Student: The target is a cupin domain-containing protein: MIIQDKDMHREMRSQCFGGDGEVEFKFLVPPEKLKGEAKMFNLLTFAPGSSLGLHEHTDNFELYYILEGTATVDDNGTTVDVGPGDMIYTADGAKHSITAKSPMKMIATVIYENKAK
The starting minibinder is: NQRERLEREERFYYYMILQLDYEIDRAEQKLQKAKAEGGGEESKEEQKRLRKVIKELRKERREAREKREAVRRRLRQ

Predicted structure:
């Protein structure tokens, strides 16, 4: 199966996790095709200053892969600047937030842990 | 065509709601486990966190339901 860009679902989400501004969520894979294994596999697009607020991952883990632009990450209490090619991995009760310093795009995926099958 | 796009959007929200149902169920199960483990300060903090998580997930589900209904109204036109 091939999913064309024009057929992907897009929506703007405001103040995600108590963050600032709006972030565009482009759903690269329809939810039903993730088969209950992952919550999302998305391209997120930020304007400068937009953010995903501080949030925790206890029943899942999240991966951010930075494609374009720069951002500041709070990684479980440590603040680090990230850019293209950097990966952020958050799991095991860790908390993180991310704020764009420039126009920024990243792949974000959330994968469920310890599922009862 | 536009009808096909609307049908895809309606299905997107339908499955988003099912996914949120799953997440809410998991969070509710964890809340019950935390309650069963006793009344220590750590257990009470975990319960407060889980109640917040459940409240936020229920808000997201309500919003997805509203978006799905809006798409369904457009499909009826």
């Amino acid at each position: 199966m091939i999913i064309q860009d024009k057929d992907m679902h897009r929506e703007m989400r405001s103040q995600c996790f108590g963050g600032d501004g709006e972030v565009e969520f482009k759903f690269l894979v329809p939810p039903e095709k993730l088969k209950g294994e992952a919550k999302m596999f998305n391209l997120l697009t930020f304007a400068p200053g937009s953010s995903l607020g501080l949030h925790e991952h206890t029943d899942n883990f999240e991966l951010y892969y930075i494609l374009e632009g720069t951002a500041t990450v709070d990684d479980n209490g440590t603040t680090v600047d990230v850019g293209p090619g950097d990966m952020i991995y958050t799991a095991d009760g860790a908390k993180h937030s991310i704020t764009a310093k420039s126009p920024m795009k990243m792949i974000a995926t959330v994968i469920y842990e310890n599922k009862a099958k | 065509n536009q009808r096909e796009r609307l049908e895809r959007e309606e299905r997107f929200y339908y499955y988003m709601i099912l996914q949120l149902d799953y997440e809410i169920d998991r969070a509710e199960q964890k809340l019950q486990k935390a309650k069963a483990e006793g009344g220590g300060e750590e257990s009470k903090e975990e319960q407060k966190r889980l109640r917040k998580v459940i409240k936020e997930l229920r808000k997201e589900r309500r919003e997805a339901r509203e978006k799905r209904e809006a798409v369904r109204r457009r499909l009826r036109q």

Tutor: Every structure here, and every gain, loss or tie, is computed rather than measured.

Student: What about Arg11→Leu, Arg26→Met, Arg49→Glu and Glu60→Gln in the binder?

Tutor: Arg26 hydrogen-bonds to target Glu113's backbone, Arg49 grazes target Glu56 and Thr58, Glu60 grazes target Lys39, and Arg11 has no steady partner. The predicted loss is large. No reliable pose emerges, so no single change can be blamed.

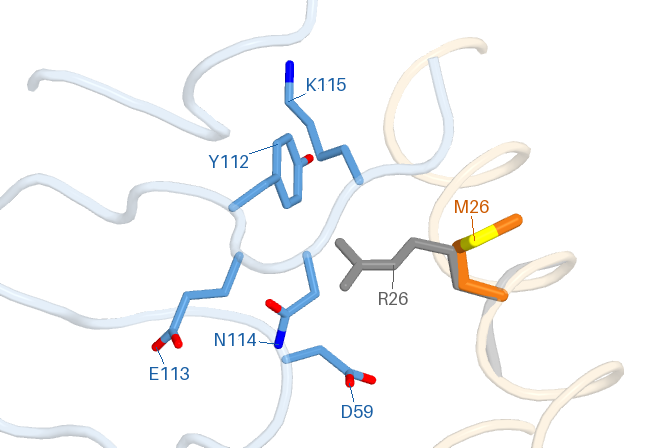
Arg26→Met overlaid on the earlier pose, old side chain gray and new orange, with target residues including Glu113 in blue. Dashes in these pictures mark polar contacts in a single prediction; the text counts only contacts that most of the models share.

Student: And Lys30→Arg, Lys52→Arg, Val53→Leu and Leu57→Val?

Tutor: Only Lys30, on helix 1, has a steady partner, salt-bridging target Asp59. Computed binding goes up, and all four enter the running best. Arg30 bridges target Asp59 and Glu113, while Arg52 bridges target Glu56. The added charge pairing plausibly helps.

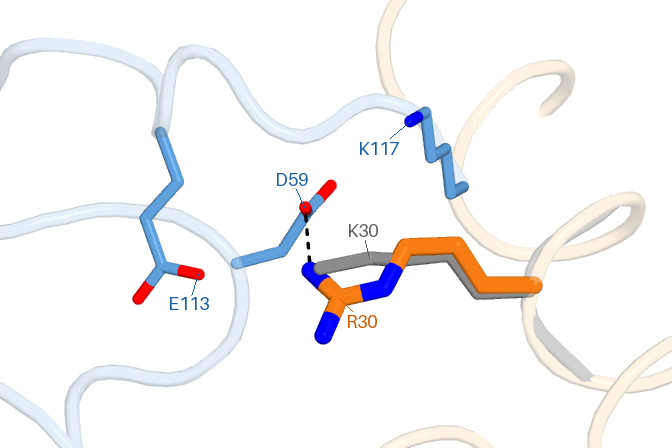
Lys30→Arg near target Asp59 and Glu113, with the old binder overlaid on the new pose.

Student: What does Tyr15→Gly do?

Tutor: Tyr15 rests against target Glu32. The change is predicted to diminish binding. Glycine only brushes target Pro31 and Glu32, and its flexibility may loosen helix 1.

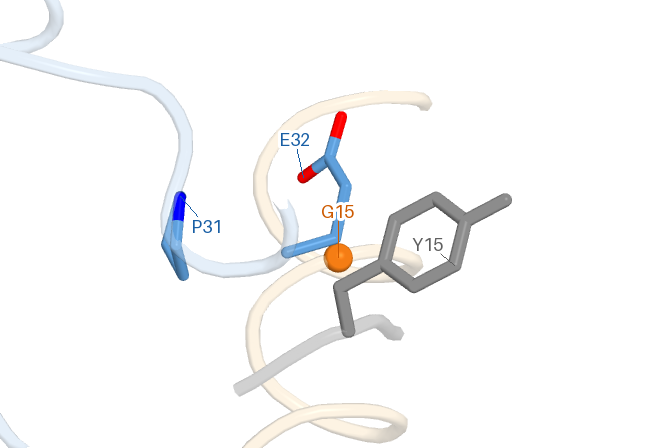
Tyr15→Gly beside target Pro31 and Glu32.

Student: How about Glu9→His, Phe12→Asn, Tyr15→Lys and Leu53→Val?

Tutor: Phe12 nestles against target His9, Phe27 and Pro31, and Tyr15 against target Glu32; the others make glancing contacts. This candidate ranks far worse, with no dependable placement. Putting polar asparagine on a largely hydrophobic patch is one possible cause.

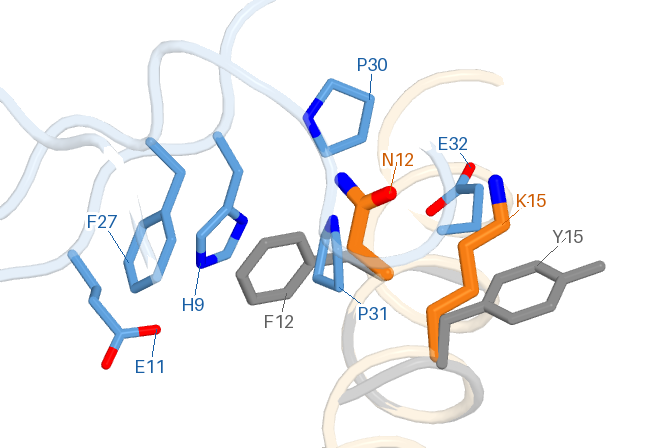
Phe12→Asn and Tyr15→Lys overlaid on the earlier pose, near target Phe27, Pro31 and Glu32.

Student: Lys33→Glu with Glu60→Arg?

Tutor: Lys33 skims target Lys117, and Glu60 now salt-bridges target Lys39. Computed binding drops sharply. The pose is uncertain, but arginine could repel the lysine that glutamate attracts.

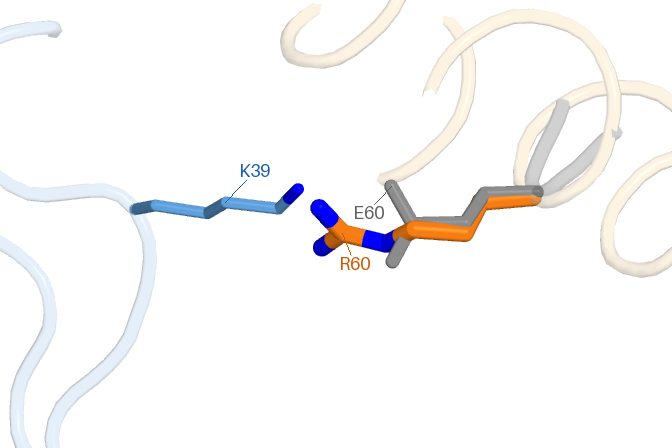
Glu60→Arg overlaid on the earlier pose, beside target Lys39.

Student: What happens with Phe12→Leu and Arg52→Leu?

Tutor: Phe12 covers the patch around target Phe27, and Arg52 pairs with target Glu56. The result is a predicted loss. Leu12 keeps the same neighbors, while Leu52 loses its partner. Either the smaller hydrophobic surface or the missing salt bridge could be responsible.

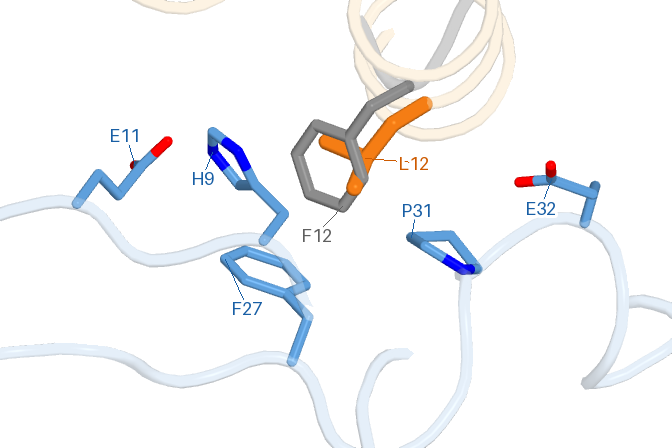
Phe12→Leu among target His9, Phe27 and Pro31.

Student: And Arg30→Lys with Glu46→Tyr?

Tutor: Arg30 bridges target Asp59 and Glu113; Glu46, on helix 2, has no lasting contact. The pair is predicted to boost binding and joins the running best. Lys30 keeps the Asp59 bridge and hydrogen-bonds to Glu113's backbone. Tyr46 lies against Asp59 and hydrogen-bonds to it, perhaps securing that target loop from both helices.

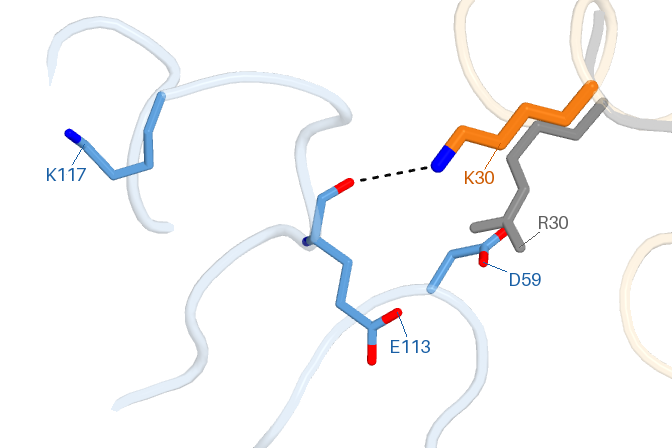
Arg30→Lys near target Asp59, Glu113 and Lys117.

Student: What about Glu9→Asp?

Tutor: Glu9 lightly touches target His9. Computed binding holds level, so Glu9 stays. The shorter aspartate packs against His9 and hydrogen-bonds to it, but binder Arg26 loses a hydrogen bond to target Asn114, possibly offsetting that.

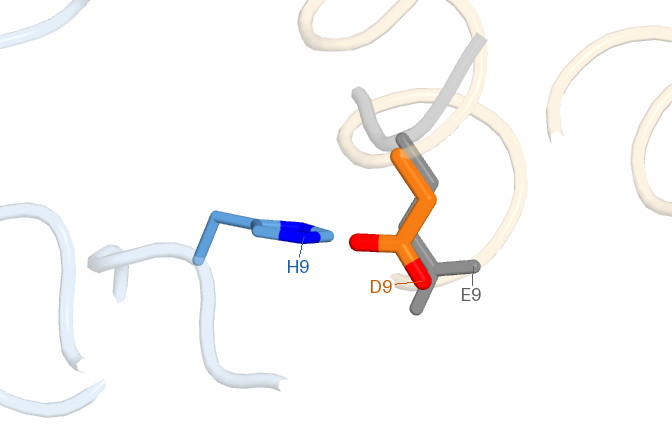
Glu9→Asp beside target His9.

Student: Gln19→Lys with Glu23→Ile?

Tutor: Gln19 hydrogen-bonds to the backbone of target Ala38 and Lys39. Glu23 salt-bridges that lysine and hydrogen-bonds to target Tyr112. This candidate ranks far worse. Lys19 retains only the Lys39 backbone bond, and Ile23 only the packing. Removing an acid while adding a positive charge probably suits the target lysine poorly.

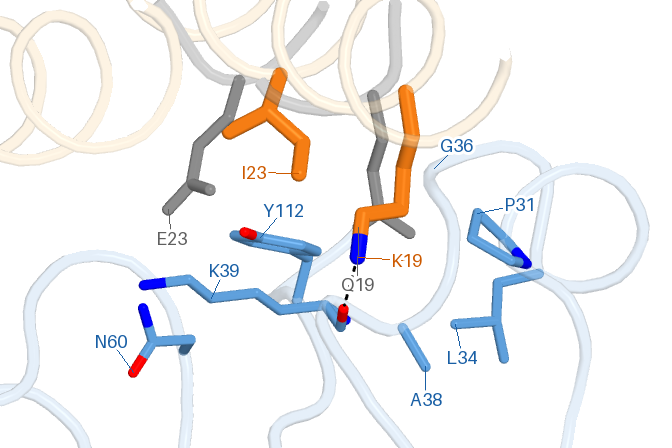
Gln19→Lys and Glu23→Ile near target Ala38, Lys39 and Tyr112.

Student: How does Tyr15→Asn fare?

Tutor: Tyr15 leans on target Glu32. The candidate ranks about the same and is not kept. Asparagine preserves that contact and adds a hydrogen bond. Given glycine's result, a side chain seems useful here, but it need not be aromatic.

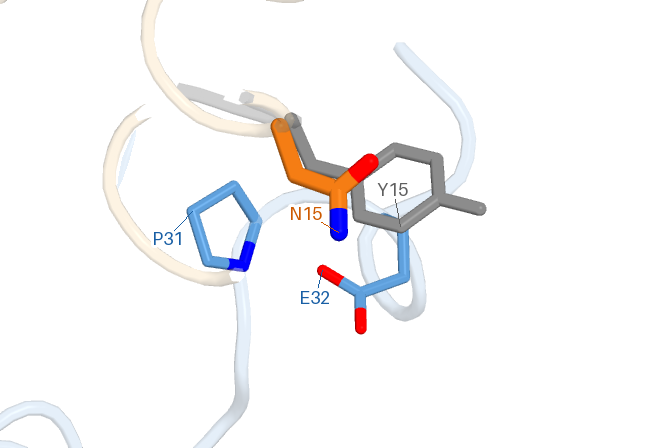
Tyr15→Asn beside target Pro31 and Glu32.

Student: And Phe12→Tyr, Tyr13→Gly, Glu23→Arg and Arg49→Glu?

Tutor: Phe12 sits against target Phe27, Tyr13 hydrogen-bonds to target His9 and Glu11, Glu23 pairs with target Lys39, and Arg49 hydrogen-bonds to target Thr58. A large predicted loss follows, with no trustworthy pose. The two charge reversals and the loss of Tyr13's side chain are all suspects.

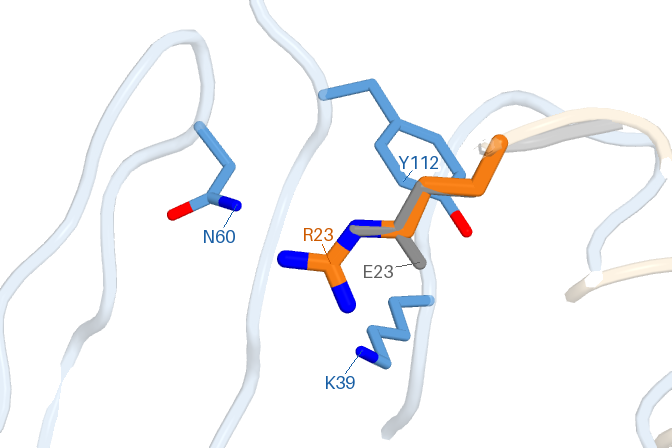
Glu23→Arg overlaid on the earlier pose, near target Lys39, Asn60 and Tyr112.

Student: What does Glu60→Pro do?

Tutor: Glu60 reaches from helix 2 to salt-bridge target Lys39. Computed binding goes down steeply, and the binder's placement is unclear. Proline removes the charge and tends to disrupt helices; either effect could explain it.

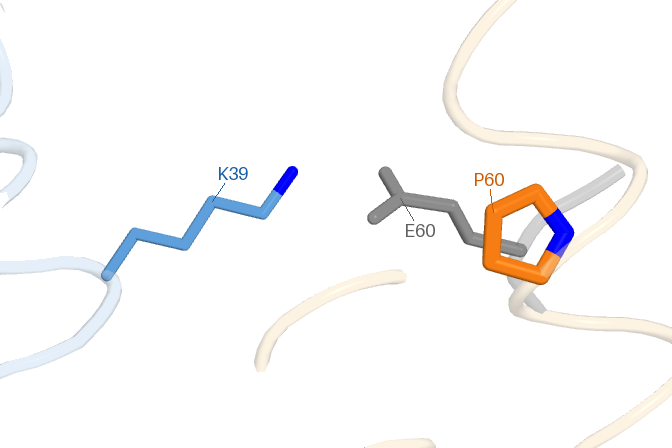
Glu60→Pro overlaid on the earlier pose, beside target Lys39.

Student: How about Met16→Ala?

Tutor: Met16 contacts target Phe27. Predicted binding is essentially unchanged, and methionine stays. Alanine merely grazes target Pro31, suggesting that the long hydrophobic side chain is dispensable.

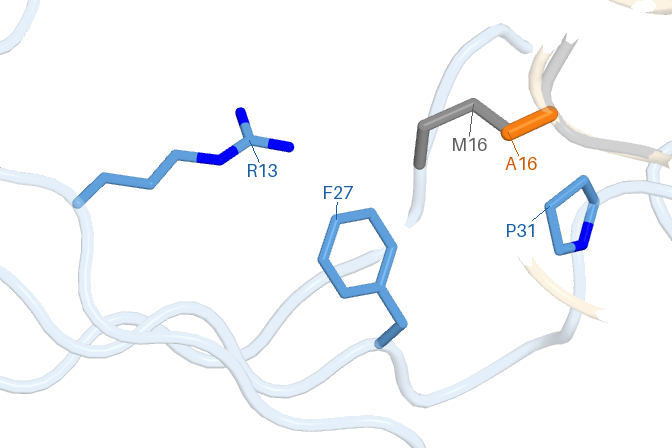
Met16→Ala near target Arg13, Phe27 and Pro31.

Student: And Lys30→Arg?

Tutor: Lys30 salt-bridges target Asp59 and hydrogen-bonds to target Glu113's backbone. This is a predicted gain, and arginine joins the running best. It makes the same contacts, so they do not explain the difference. Since arginine beats lysine here, the earlier paired gain likely comes from Tyr46.

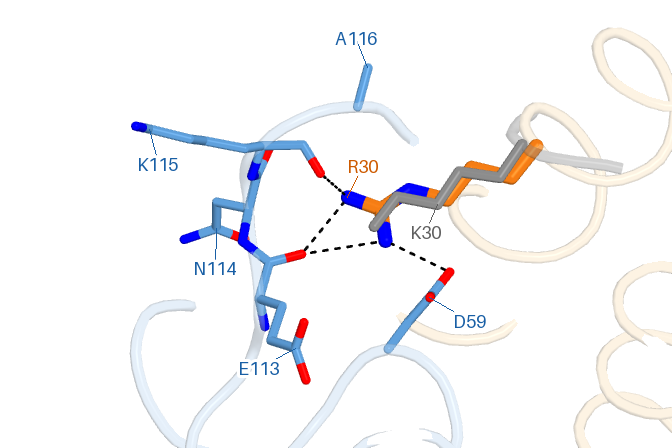
Lys30→Arg near target Asp59 and Glu113.

Student: What about Asn1→Ser, Tyr22→Gly, Tyr46→Arg and Lys48→Glu?

Tutor: Tyr22 rests on target Tyr112, and Tyr46 on target Thr58 and Asp59; the others lack steady partners. The ranking scarcely moves, and none is kept. Gly22 loses its contact, while Arg46 salt-bridges Asp59, so opposing effects may cancel.

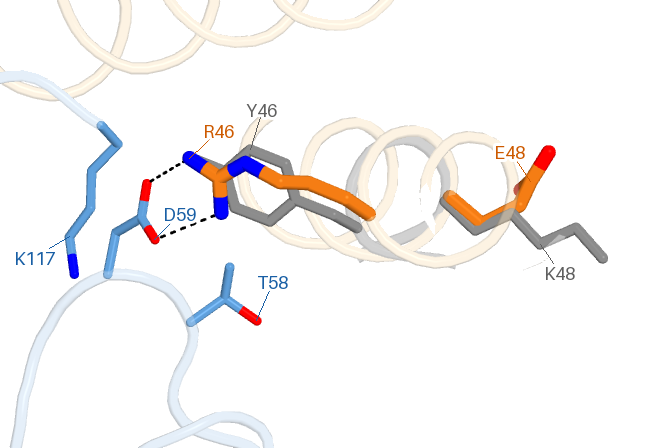
Tyr46→Arg and Lys48→Glu with target Thr58, Asp59 and Lys117.

Student: And Arg8→Gly, Tyr46→Glu, Arg49→Gln and Glu60→Asp?

Tutor: Arg8 brushes target Asp7. Tyr46 and Arg49 hydrogen-bond to target Asp59 and Thr58 respectively, and Glu60 bridges target Lys39. These changes are predicted to diminish binding greatly, leaving no convincing pose. Glu46 might repel Asp59, and Asp60 might fall short of Lys39, but neither change is isolated.

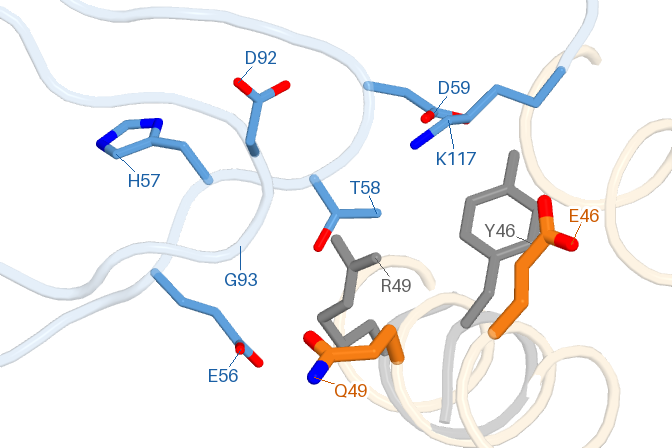
Arg49→Gln and Tyr46→Glu overlaid on the earlier pose, near target Thr58, Asp59 and Gly93.

Student: Which candidate is best overall?

Tutor: The one carrying Lys30→Arg, Glu46→Tyr, Lys52→Arg, Val53→Leu and Leu57→Val, which ranks far better than the start: NQRERLEREERFYYYMILQLDYEIDRAEQRLQKAKAEGGGEESKEYQKRLRRLIKEVRKERREAREKREAVRRRLRQ

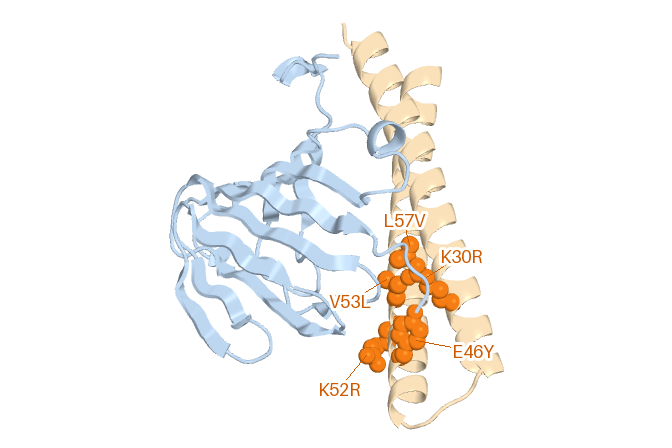
The final complex, target pale blue and binder pale orange, with side chains that differ from the start as orange spheres.

Student: What does this target want from a binder?

Tutor: The predictions favor positive charges and hydrogen-bond donors around target Glu56, Thr58, Asp59 and Glu113, supplied by binder Arg26, Arg30, Tyr46, Arg49 and Arg52. Support is clearest for Arg30 and Tyr46. Around target Lys39, they favor the binder acids Glu23 and Glu60, with Gln19 bonding to the backbone. Binder Phe12 provides aromatic packing against target His9, Phe27 and Pro31, and binder Tyr13 adds hydrogen bonds nearby. Much of this evidence comes from grouped changes.

On the binder, position 9 tolerates aspartate, 15 asparagine and 16 alanine. The predictions argue against glycine at 15 and proline at 60, and, less directly, against removing the acids facing target Lys39 or placing acids near target Thr58 and Asp59.